# Editing an antibody Fv against Echinococcus carbonyl reductase

The target is carbonyl reductase [NADPH] from Echinococcus.

Target sequence: MLTTDSTAPFGEQARVTIATNYTATVKMCTGLLPLMAKDSRLVNVASTMAAMMLLCSMSKEMAAKFKSHLSLHELDELMASLIAFITLKHAEVGDHEKAGFSNSAYGMSKVGLWRATSILAEKFKSHPRHILINSCCPGYVDTDMTNHKGHKTVLEGADTPVYLATLPKDATEPFGQFVNERHVADVDKECPL

Starting Fv, numbered sequentially along each chain: VH: EVQLLESGGGLVQPGGSLRLSCAASGFTVNDVFMSWVRQAPGKGLEWVSTILPHEGRIYDAESVKGRFTISRDNSKNTLYLQMNSLRAEDTAVYYCAKLGVIYYDGGVGVYFDPWGQGTLVTVSS VL: QSALTQPRSVSGSPGQSVTISCTGTRSEYRNLLFISWYQQHPGKAPKVIIYDDSTRPSGVPDRFSGSKSGNTASLTISGLQAEDEADYYCSARYKGQLLFGGGTKVTVL

Modelled complex:
């Protein structure tokens, strides 16, 4: 969710967005997981924008680092590097191009959520409570974040998150996956166009 | 100042090949979506091909798929269109364009800005 | 045949308003998204005048406005001026393809 004060410098807007969407969410996950009941489900709402950021908005080297084997600490460090990167890119462009950056910090926070989810899933893969941990995209929903341009209602946007949250108690899959339209998706195969 | 300058157009026979170039300045070609768009004489605009930044994923119009290849040379900050197996219907002014991109949660908007001035390709026997 | 249908021409007198429609020709285009509009004077490259359905780039006069409803987008030129005489194209994206309308010639009488 982009919650920035439009008068703040872009770097501060990016920091707040990542603190709100990524840092706070990961902290909530690490605090809640030890307390969650047997056969519970953890679902982080990410976005196909994470795929768009990996494919289109960062260097191949940086995208490869996000896809590599990471600890949560290493992911935090990489997210800090990303804030610096998008802040520098914002400063390099002309005024008419700066409008295209309004969602880039939000998109980058979704890269972080996508990766944090898979890292947490790996840590909990053998845990005796059998908690399924996944991330998803709700699709293009009619919300303030989309300037009400989304064709899905809020109820339609809830479909995939609810599907993941209500998987049968004996289910073993999906686990540690990114899910779009009820299907496991590969971020490298998403189509930006 | 952002500028795009196409070159390499000319007269070519059906079945022939031609490579178009688009020299870019004021921005880094590798960092943005880049496209070719064509316009046959007296006709409307037709999208040809787009290359994505960085990783460089490519999307082509069905009418040119398998015959045309978009590419770039980052050391020269230049976009290319290799056109093979040319047909009379490929006769057009070919424009190079940079794409603006707006990311929404679950959606992507694109638009062509700026455009080069175009280079004419004539395919005729 | 273009995937996006525009009228071939529209005309108006100076000071009047004209509206150009852009409609998806297939049922799968029911909700066109992220419409952009381009102005092209004879012998010149196209120039973006509206993007993201209704946003004007810097330097485009506020007499140009865009709107969208369902599978139809509209460009309105109010306070028509002689320099507005040009061809106008809409564009949208769909499943790995970028689409243009067939174009509309605006004539200022």
């Amino acid at each position: 969710m982009l919650t920035t004060d439009s008068t703040a410098p872009f770097g501060e807007q990016a920091r707040v967005t990542i603190a709100t969407n990524y840092t706070a969410t990961v902290k909530m996950c690490t605090g809640l997981l030890p307390l969650m009941a047997k056969d519970s489900r953890l679902v982080n709402v990410a976005s196909t924008m994470a795929a768009m950021m990996l494919l289109c908005s960062m260097s191949k080297e940086m995208a490869a680092k996000f896809k590599s084997h990471l600890s949560l600490h290493e992911l935090d460090e990489l997210m800090a590097s990303l804030i610096a990167f998008i802040t520098l890119k914002h400063a390099e462009v002309g005024d008419h191009e700066k409008a295209g950056f309004s969602n880039s910090a939000y998109g980058m926070s979704k890269v972080g959520l996508w990766r944090a989810t898979s890292i947490l899933a790996e840590k909990f893969k053998s845990h005796p409570r059998h908690i399924l941990i996944n991330s998803c995209c709700p699709g293009y929903v009619d919300t303030d974040m989309t300037n009400h341009k989304g064709h899905k209602t809020v109820l339609e946007g809830a479909d995939t998150p609810v599907y993941l949250a209500t998987l049968p108690k004996d289910a073993t899959e999906p686990f540690g996956q990114f899910v779009n339209e009820r299907h496991v998706a590969d971020v490298d195969k998403e189509c930006p166009l | 100042e952002v500028q795009l300058l196409e070159s390499g157009g000319g007269l070519v026979q059906p079945g022939g090949s031609l490579r178009l170039s688009c020299a870019a300045s004021g921005f880094t070609v590798n960092d943005v979506f880049m496209s070719w768009v064509r316009q046959a004489p007296g006709k409307g605009l037709e999208w040809v091909s787009t290359i994505l930044p960085h990783e460089g994923r490519i999307y082509d119009a069905e009418s040119v798929k398998g015959r045309f290849t978009i590419s770039r040379d980052n050391s020269k900050n230049t976009l290319y269109l290799q056109m093979n197996s040319l047909r009379a219907e490929d006769t057009a002014v070919y424009y190079c364009a940079k794409l603006g991109v707006i990311y929404y949660d679950g959606g992507v908007g694109v638009y062509f800005d700026p455009w080069g001035q175009g280079t004419l390709v004539t395919v005729s026997s | 045949q273009s995937a996006l249908t525009q009228p071939r021409s529209v005309s108006g007198s100076p000071g009047q308003s004209v509206t150009i429609s852009c409609t998806g020709t297939r049922s799968e285009y029911r909700n066109l998204l992220f419409i952009s509009w381009y102005q092209q004077h004879p012998g010149k490259a196209p120039k973006v005048i509206i993007y993201d359905d209704s946003t004007r780039p810097s330097g485009v006069p506020d007499r140009f406005s865009g709107s969208k409803s369902g599978n139809t987008a509209s460009l309105t030129i109010s306070g028509l001026q002689a320099e507005d005489e040009a061809d106008y194209y809409c564009s949208a994206r769909y499943k790995g393809q970028l689409l243009f309308g067939g174009g509309t010639k605006v004539t200022v009488l």

All structures and effects described here come from computation, not from experiment.

## Heavy-chain CDR2 and CDR3 with their light-chain partners

The first mutant changes heavy-chain leucine 52 to arginine and arginine 57 to phenylalanine. Predicted verdict: a loss against the parent, the best design so far, which here is the starting Fv.

In this CDR2 pair, Arg52 keeps the leucine's contacts with target Cys56 and Pro192 and adds Leu55. Phe57, however, finds no lasting partner, whereas Arg57 rests on target Leu55 and hydrogen-bonds to the backbone of Asp188 and Glu190. A phenyl ring cannot donate those bonds, which may explain the loss.

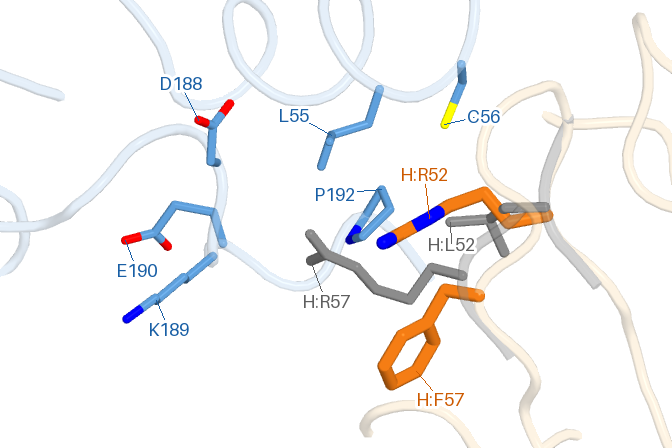
Heavy-chain leucine 52 to arginine and arginine 57 to phenylalanine near target Leu55, Cys56, Asp188, Glu190 and Pro192, with old side chains gray, new ones orange and target residues blue. The close-ups each come from a single predicted structure, whose polar contacts are dashed; the text follows the consensus of the predictions, so the two can differ.

Carrying heavy-chain tyrosine 59 to tryptophan, tyrosine 104 to leucine and aspartate 105 to tyrosine, plus light-chain aspartate 53 to glutamate, the Fv is predicted to bind far more weakly than the parent.

Heavy-chain Trp59 loses target Leu193. In CDR3, Leu104 gives up the tyrosine's packing against target Tyr140, Thr146 and Lys149, while Tyr105 trades hydrogen bonds to target Ser47 and Tyr106 for packing on Tyr106 and Met145. Light-chain Glu53 loses the salt bridge to target Lys149. Any of these could contribute.

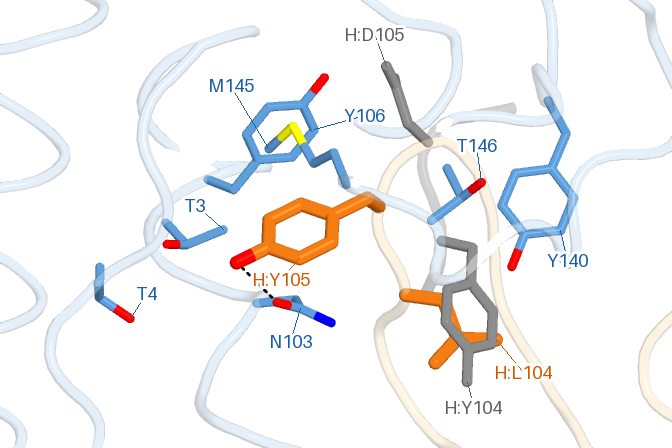
Heavy-chain aspartate 105 to tyrosine and tyrosine 104 to leucine near target Asn103, Tyr106, Tyr140, Met145 and Thr146.

The next mutant has heavy-chain tyrosine 104 to serine and light-chain arginine 93 to phenylalanine; modelled affinity falls far below the parent's.

No reliable binding pose emerges, so new contacts cannot be read. Serine is probably too small to span target Tyr140, Thr146 and Lys149 as the tyrosine does, but replacing light-chain Arg93, which lies against target Leu193, may matter too.

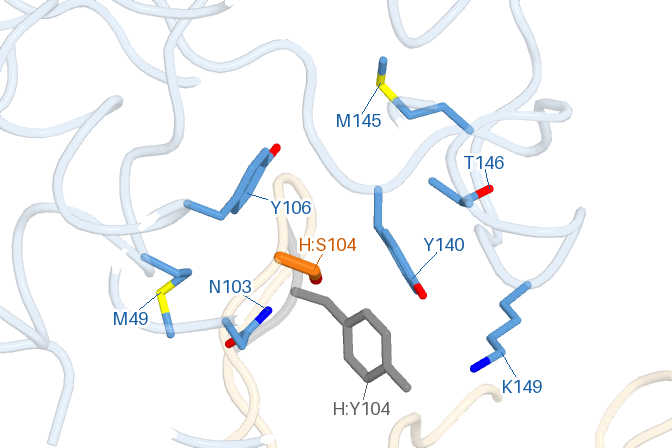
Heavy-chain tyrosine 104 to serine near target Tyr140, Thr146 and Lys149.

Here is what heavy-chain glycine 106 to glutamine and light-chain aspartate 53 to glutamine do to this binder: they lower predicted affinity.

Gln106, in CDR3, presses against target Gly139 and Tyr140, which the glycine only grazes, and the pose shifts. Neutral light-chain Gln53 cannot form a salt bridge and lets go of target Lys149. The lost charge pair, the added bulk or both could be responsible.

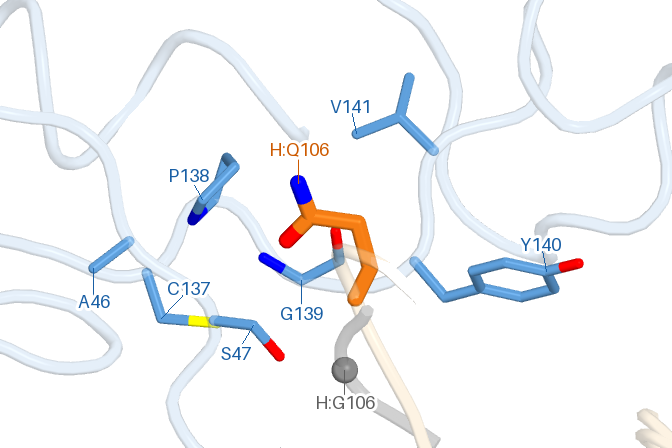
Heavy-chain glycine 106 to glutamine near target Ser47, Gly139 and Tyr140.

The mutant with heavy-chain tyrosine 59 to serine and aspartate 113 to glutamate is predicted to be far less able to bind the target.

Again the model settles on no trustworthy pose. Asp113 only brushes target His96 in the parent, whereas Tyr59 covers the target's last residues, Cys191, Pro192 and Leu193. Removing that ring seems the likelier cause, though it is not tested alone.

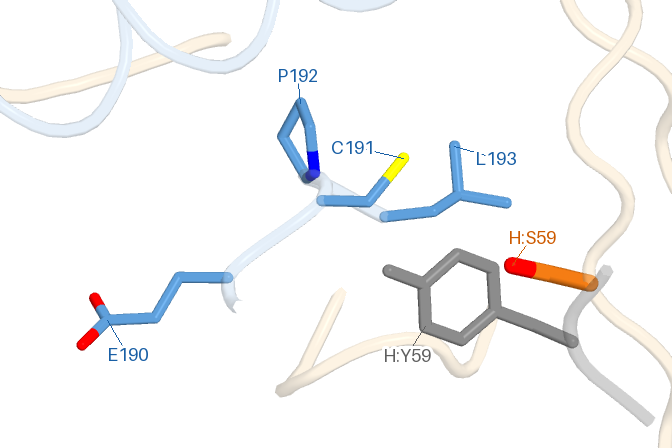
Heavy-chain tyrosine 59 to serine near target Cys191, Pro192 and Leu193.

## Around target Tyr140 and the C-terminal tail

What heavy-chain glycine 106 to alanine and light-chain arginine 93 to lysine do, basically, is boost predicted binding. This mutant becomes the parent.

Ala106 reaches target Gly139 and Tyr140, as glutamine does, but with just a methyl group, which may be easier to accommodate. Lys93, in light-chain CDR3, stays against target Leu193 and adds a hydrogen bond to the backbone of Pro192. The credit cannot be divided between them.

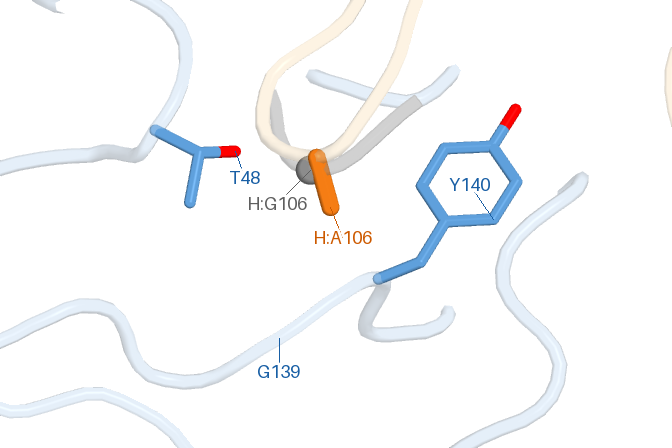
Heavy-chain glycine 106 to alanine near target Thr48, Gly139 and Tyr140.

Next come light-chain leucine 33 to proline and glycine 96 to isoleucine. Predicted verdict: a large loss.

Pro33, in CDR1, loses the leucine's contact with target Tyr140. Ile96 meets target Cys191 but forfeits the glycine's backbone-to-backbone hydrogen bond with Leu193, and the pose moves. Both new residues restrict the backbone, which may distort these loops.

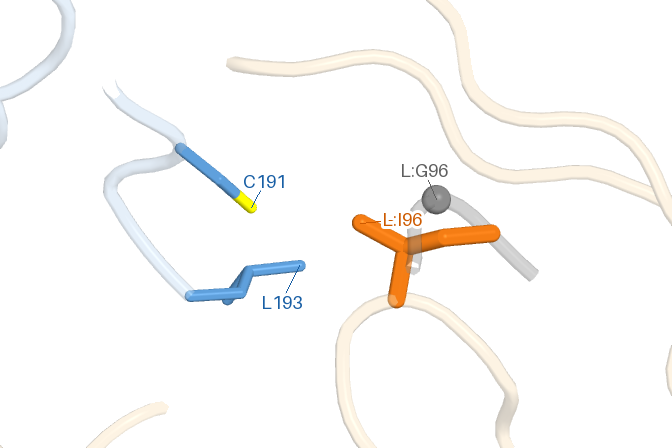
Light-chain glycine 96 to isoleucine near target Cys191 and Leu193.

With heavy-chain phenylalanine 27 to isoleucine, aspartate 31 to glutamate, isoleucine 102 to valine and tyrosine 104 to tryptophan, the Fv is expected to be a weaker binder than the parent.

Heavy-chain positions 27 and 102 have little or no target contact before or after. Glu31 keeps the salt bridge to target Lys89 but no longer packs against it, and Trp104 keeps the tyrosine's partners. Neighboring heavy-chain Tyr103 loses target Met52 and Cys56, perhaps through a small rearrangement of CDR3, but no single edit stands out.

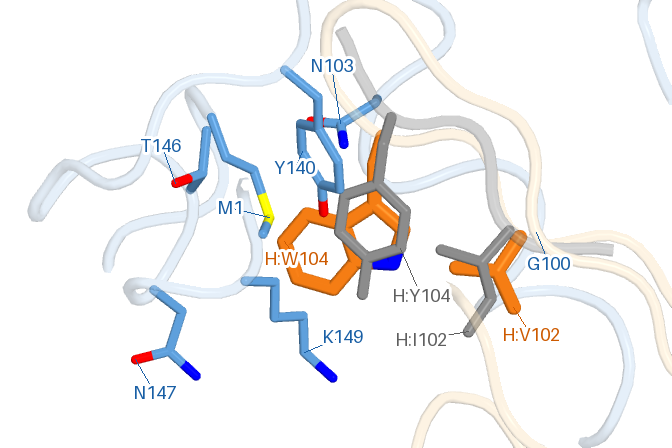
Heavy-chain tyrosine 104 to tryptophan and isoleucine 102 to valine near target Asn103, Tyr140, Thr146 and Lys149.

The following mutant has light-chain leucine 33 to tryptophan and leucine 98 to methionine; computed affinity decreases relative to the parent.

Trp33 still meets target Tyr140, and Met98 still meets target Leu193. Yet the pose shifts, drawing heavy-chain Phe33 and Thr50 off Leu193. The new side chains may keep their own partners at the expense of the wider fit.

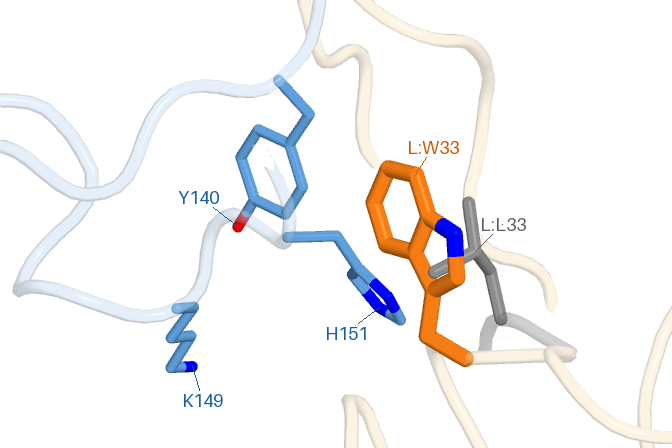
Light-chain leucine 33 to tryptophan near target Tyr140, Lys149 and His151.

## Around target Leu55, Lys89 and Lys149

As for heavy-chain glutamate 55 to serine with light-chain aspartate 52 to glutamate, the pair raises predicted affinity. Both edits enter the parent.

Heavy-chain Glu55, in CDR2, hardly reaches target Leu55. Serine nestles against it and hydrogen-bonds to its backbone through both main chain and side chain. Light-chain Glu52 loses the aspartate's hydrogen bond to target Lys149, and light-chain Asp53 loses its salt bridge there. The contacts therefore suggest that the serine drives the gain.

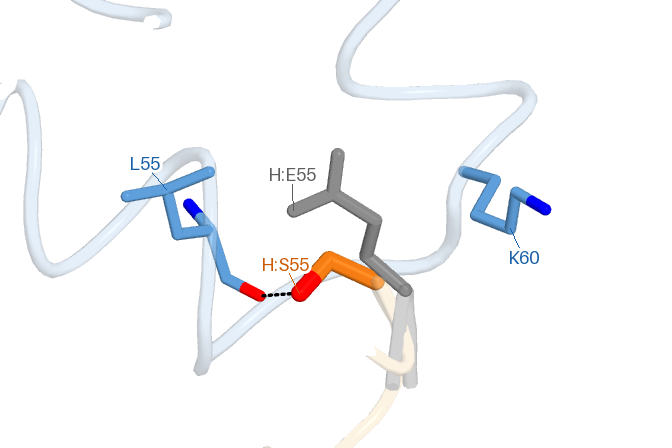
Heavy-chain glutamate 55 to serine near target Leu55 and Lys60.

Heavy-chain serine 55 to glutamate with light-chain lysine 93 to arginine is predicted to leave the Fv much less able to bind.

Heavy-chain Glu55 lies against target Lys60 and abandons the bonds to Leu55. Light-chain Arg93 hydrogen-bonds to the backbone of target Pro192 and Leu193, apparently without making up the difference. A short polar residue seems better suited to heavy-chain position 55.

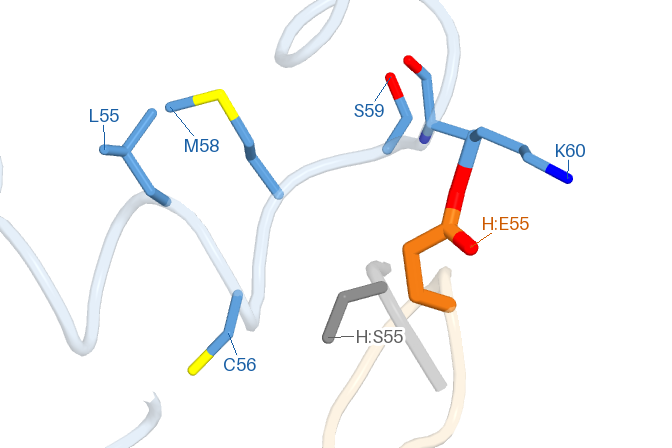
Heavy-chain serine 55 to glutamate near target Leu55, Cys56 and Lys60.

The effect of heavy-chain aspartate 31 to glutamine and light-chain tyrosine 94 to proline is to reduce modelled binding sharply.

Asp31, in CDR1, forms a salt bridge with target Lys89 despite the like charge of Glu92 nearby; neutral glutamine only skims them. Light-chain position 94 has marginal contact with target Leu193 either way. The lost salt bridge is a plausible cause, although proline could also strain light-chain CDR3.

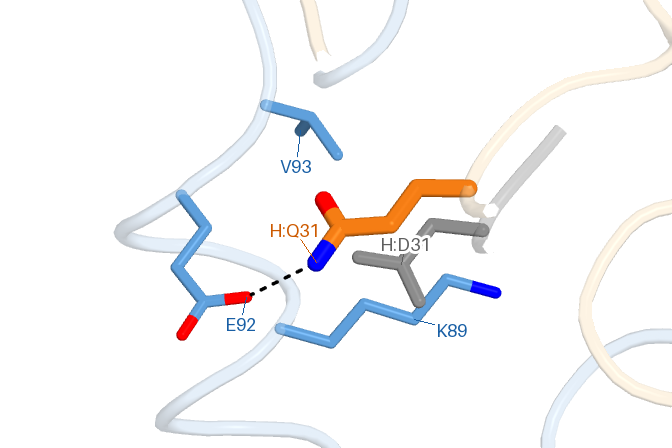
Heavy-chain aspartate 31 to glutamine near target Lys89, Glu92 and Val93.

Next are heavy-chain valine 29 to isoleucine and valine 108 to methionine, with light-chain glutamate 52 to aspartate and tyrosine 94 to alanine. Predicted verdict: a gain, and all are carried forward.

Restored light-chain Asp52 packs against target Lys149, with a salt bridge and a backbone hydrogen bond, and heavy-chain Tyr104 regains target Thr146 and Lys149. Heavy-chain Met108 touches target Met52 and Pro192, as valine does, while heavy-chain Ile29 and light-chain Ala94 make little or no contact. Recovery around Lys149 is the most visible explanation, though it is not isolated.

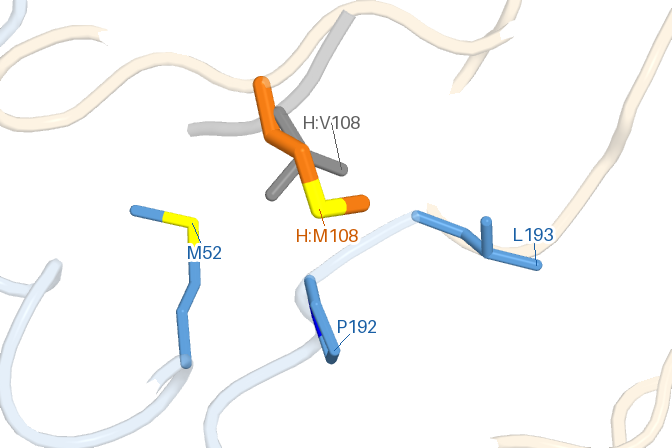
Heavy-chain valine 108 to methionine near target Met52, Pro192 and Leu193.

Carrying heavy-chain serine 55 to glutamate and light-chain aspartate 52 to glutamate, the Fv is predicted to be a far weaker binder than the parent.

Heavy-chain Glu55 again loses the bonds to target Leu55. Light-chain Glu52 keeps a salt bridge to target Lys149 but not the packing or hydrogen bond. At both sites, the shorter side chain appears to allow a closer approach.

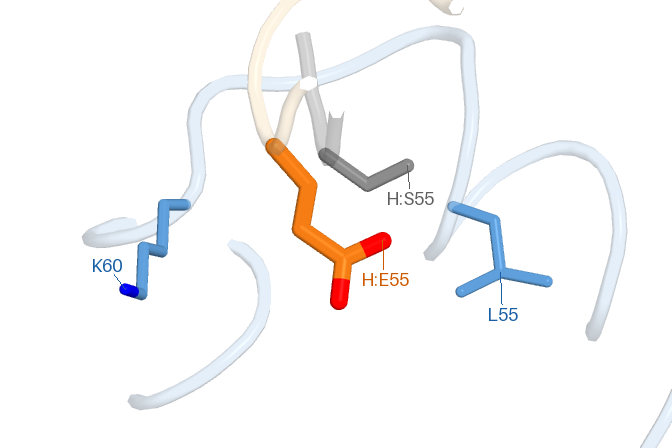
Heavy-chain serine 55 to glutamate near target Leu55 and Lys60.

## The whole interface

The best design is the mutant that introduces heavy-chain Met108, predicted to bind far better than the start, with a confidently modelled interface. It differs from the start by heavy-chain Ile29, Ser55, Ala106 and Met108, and light-chain Lys93 and Ala94.

Final sequence: VH: EVQLLESGGGLVQPGGSLRLSCAASGFTINDVFMSWVRQAPGKGLEWVSTILPHSGRIYDAESVKGRFTISRDNSKNTLYLQMNSLRAEDTAVYYCAKLGVIYYDAGMGVYFDPWGQGTLVTVSS VL: QSALTQPRSVSGSPGQSVTISCTGTRSEYRNLLFISWYQQHPGKAPKVIIYDDSTRPSGVPDRFSGSKSGNTASLTISGLQAEDEADYYCSAKAKGQLLFGGGTKVTVL

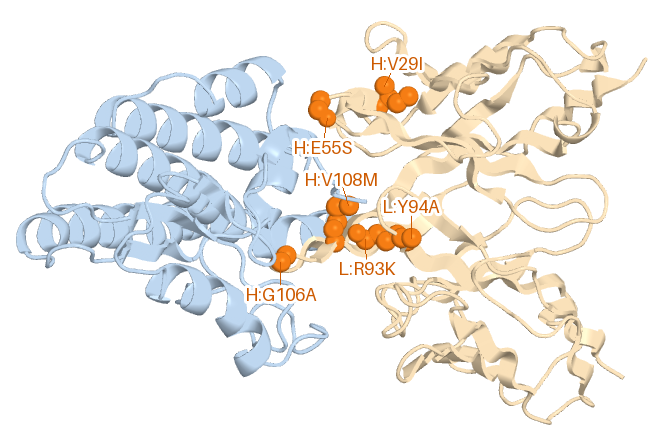
The final complex, with the target pale blue, the binder pale orange and side chains that differ from the start as orange spheres.

Because edits always come in groups, each preference is an inference. The predictions favor aromatic cover from heavy-chain Tyr59 on the target's tail and heavy-chain Tyr104 across target Tyr140, Thr146 and Lys149. They favor aspartates at heavy-chain 31, facing target Lys89, and light-chain 52 and 53, facing target Lys149. Hydrogen bonds come from heavy-chain Ser55, Arg57 and Asp105 and light-chain Lys93 and Gly96, mostly to the target's backbone. A small alanine suits heavy-chain 106, beside target Gly139.

The predictions argue against shrinking those tyrosines, neutralizing or lengthening the aspartates, putting glutamate at heavy-chain 55, and adding proline or bulk to the light-chain loops.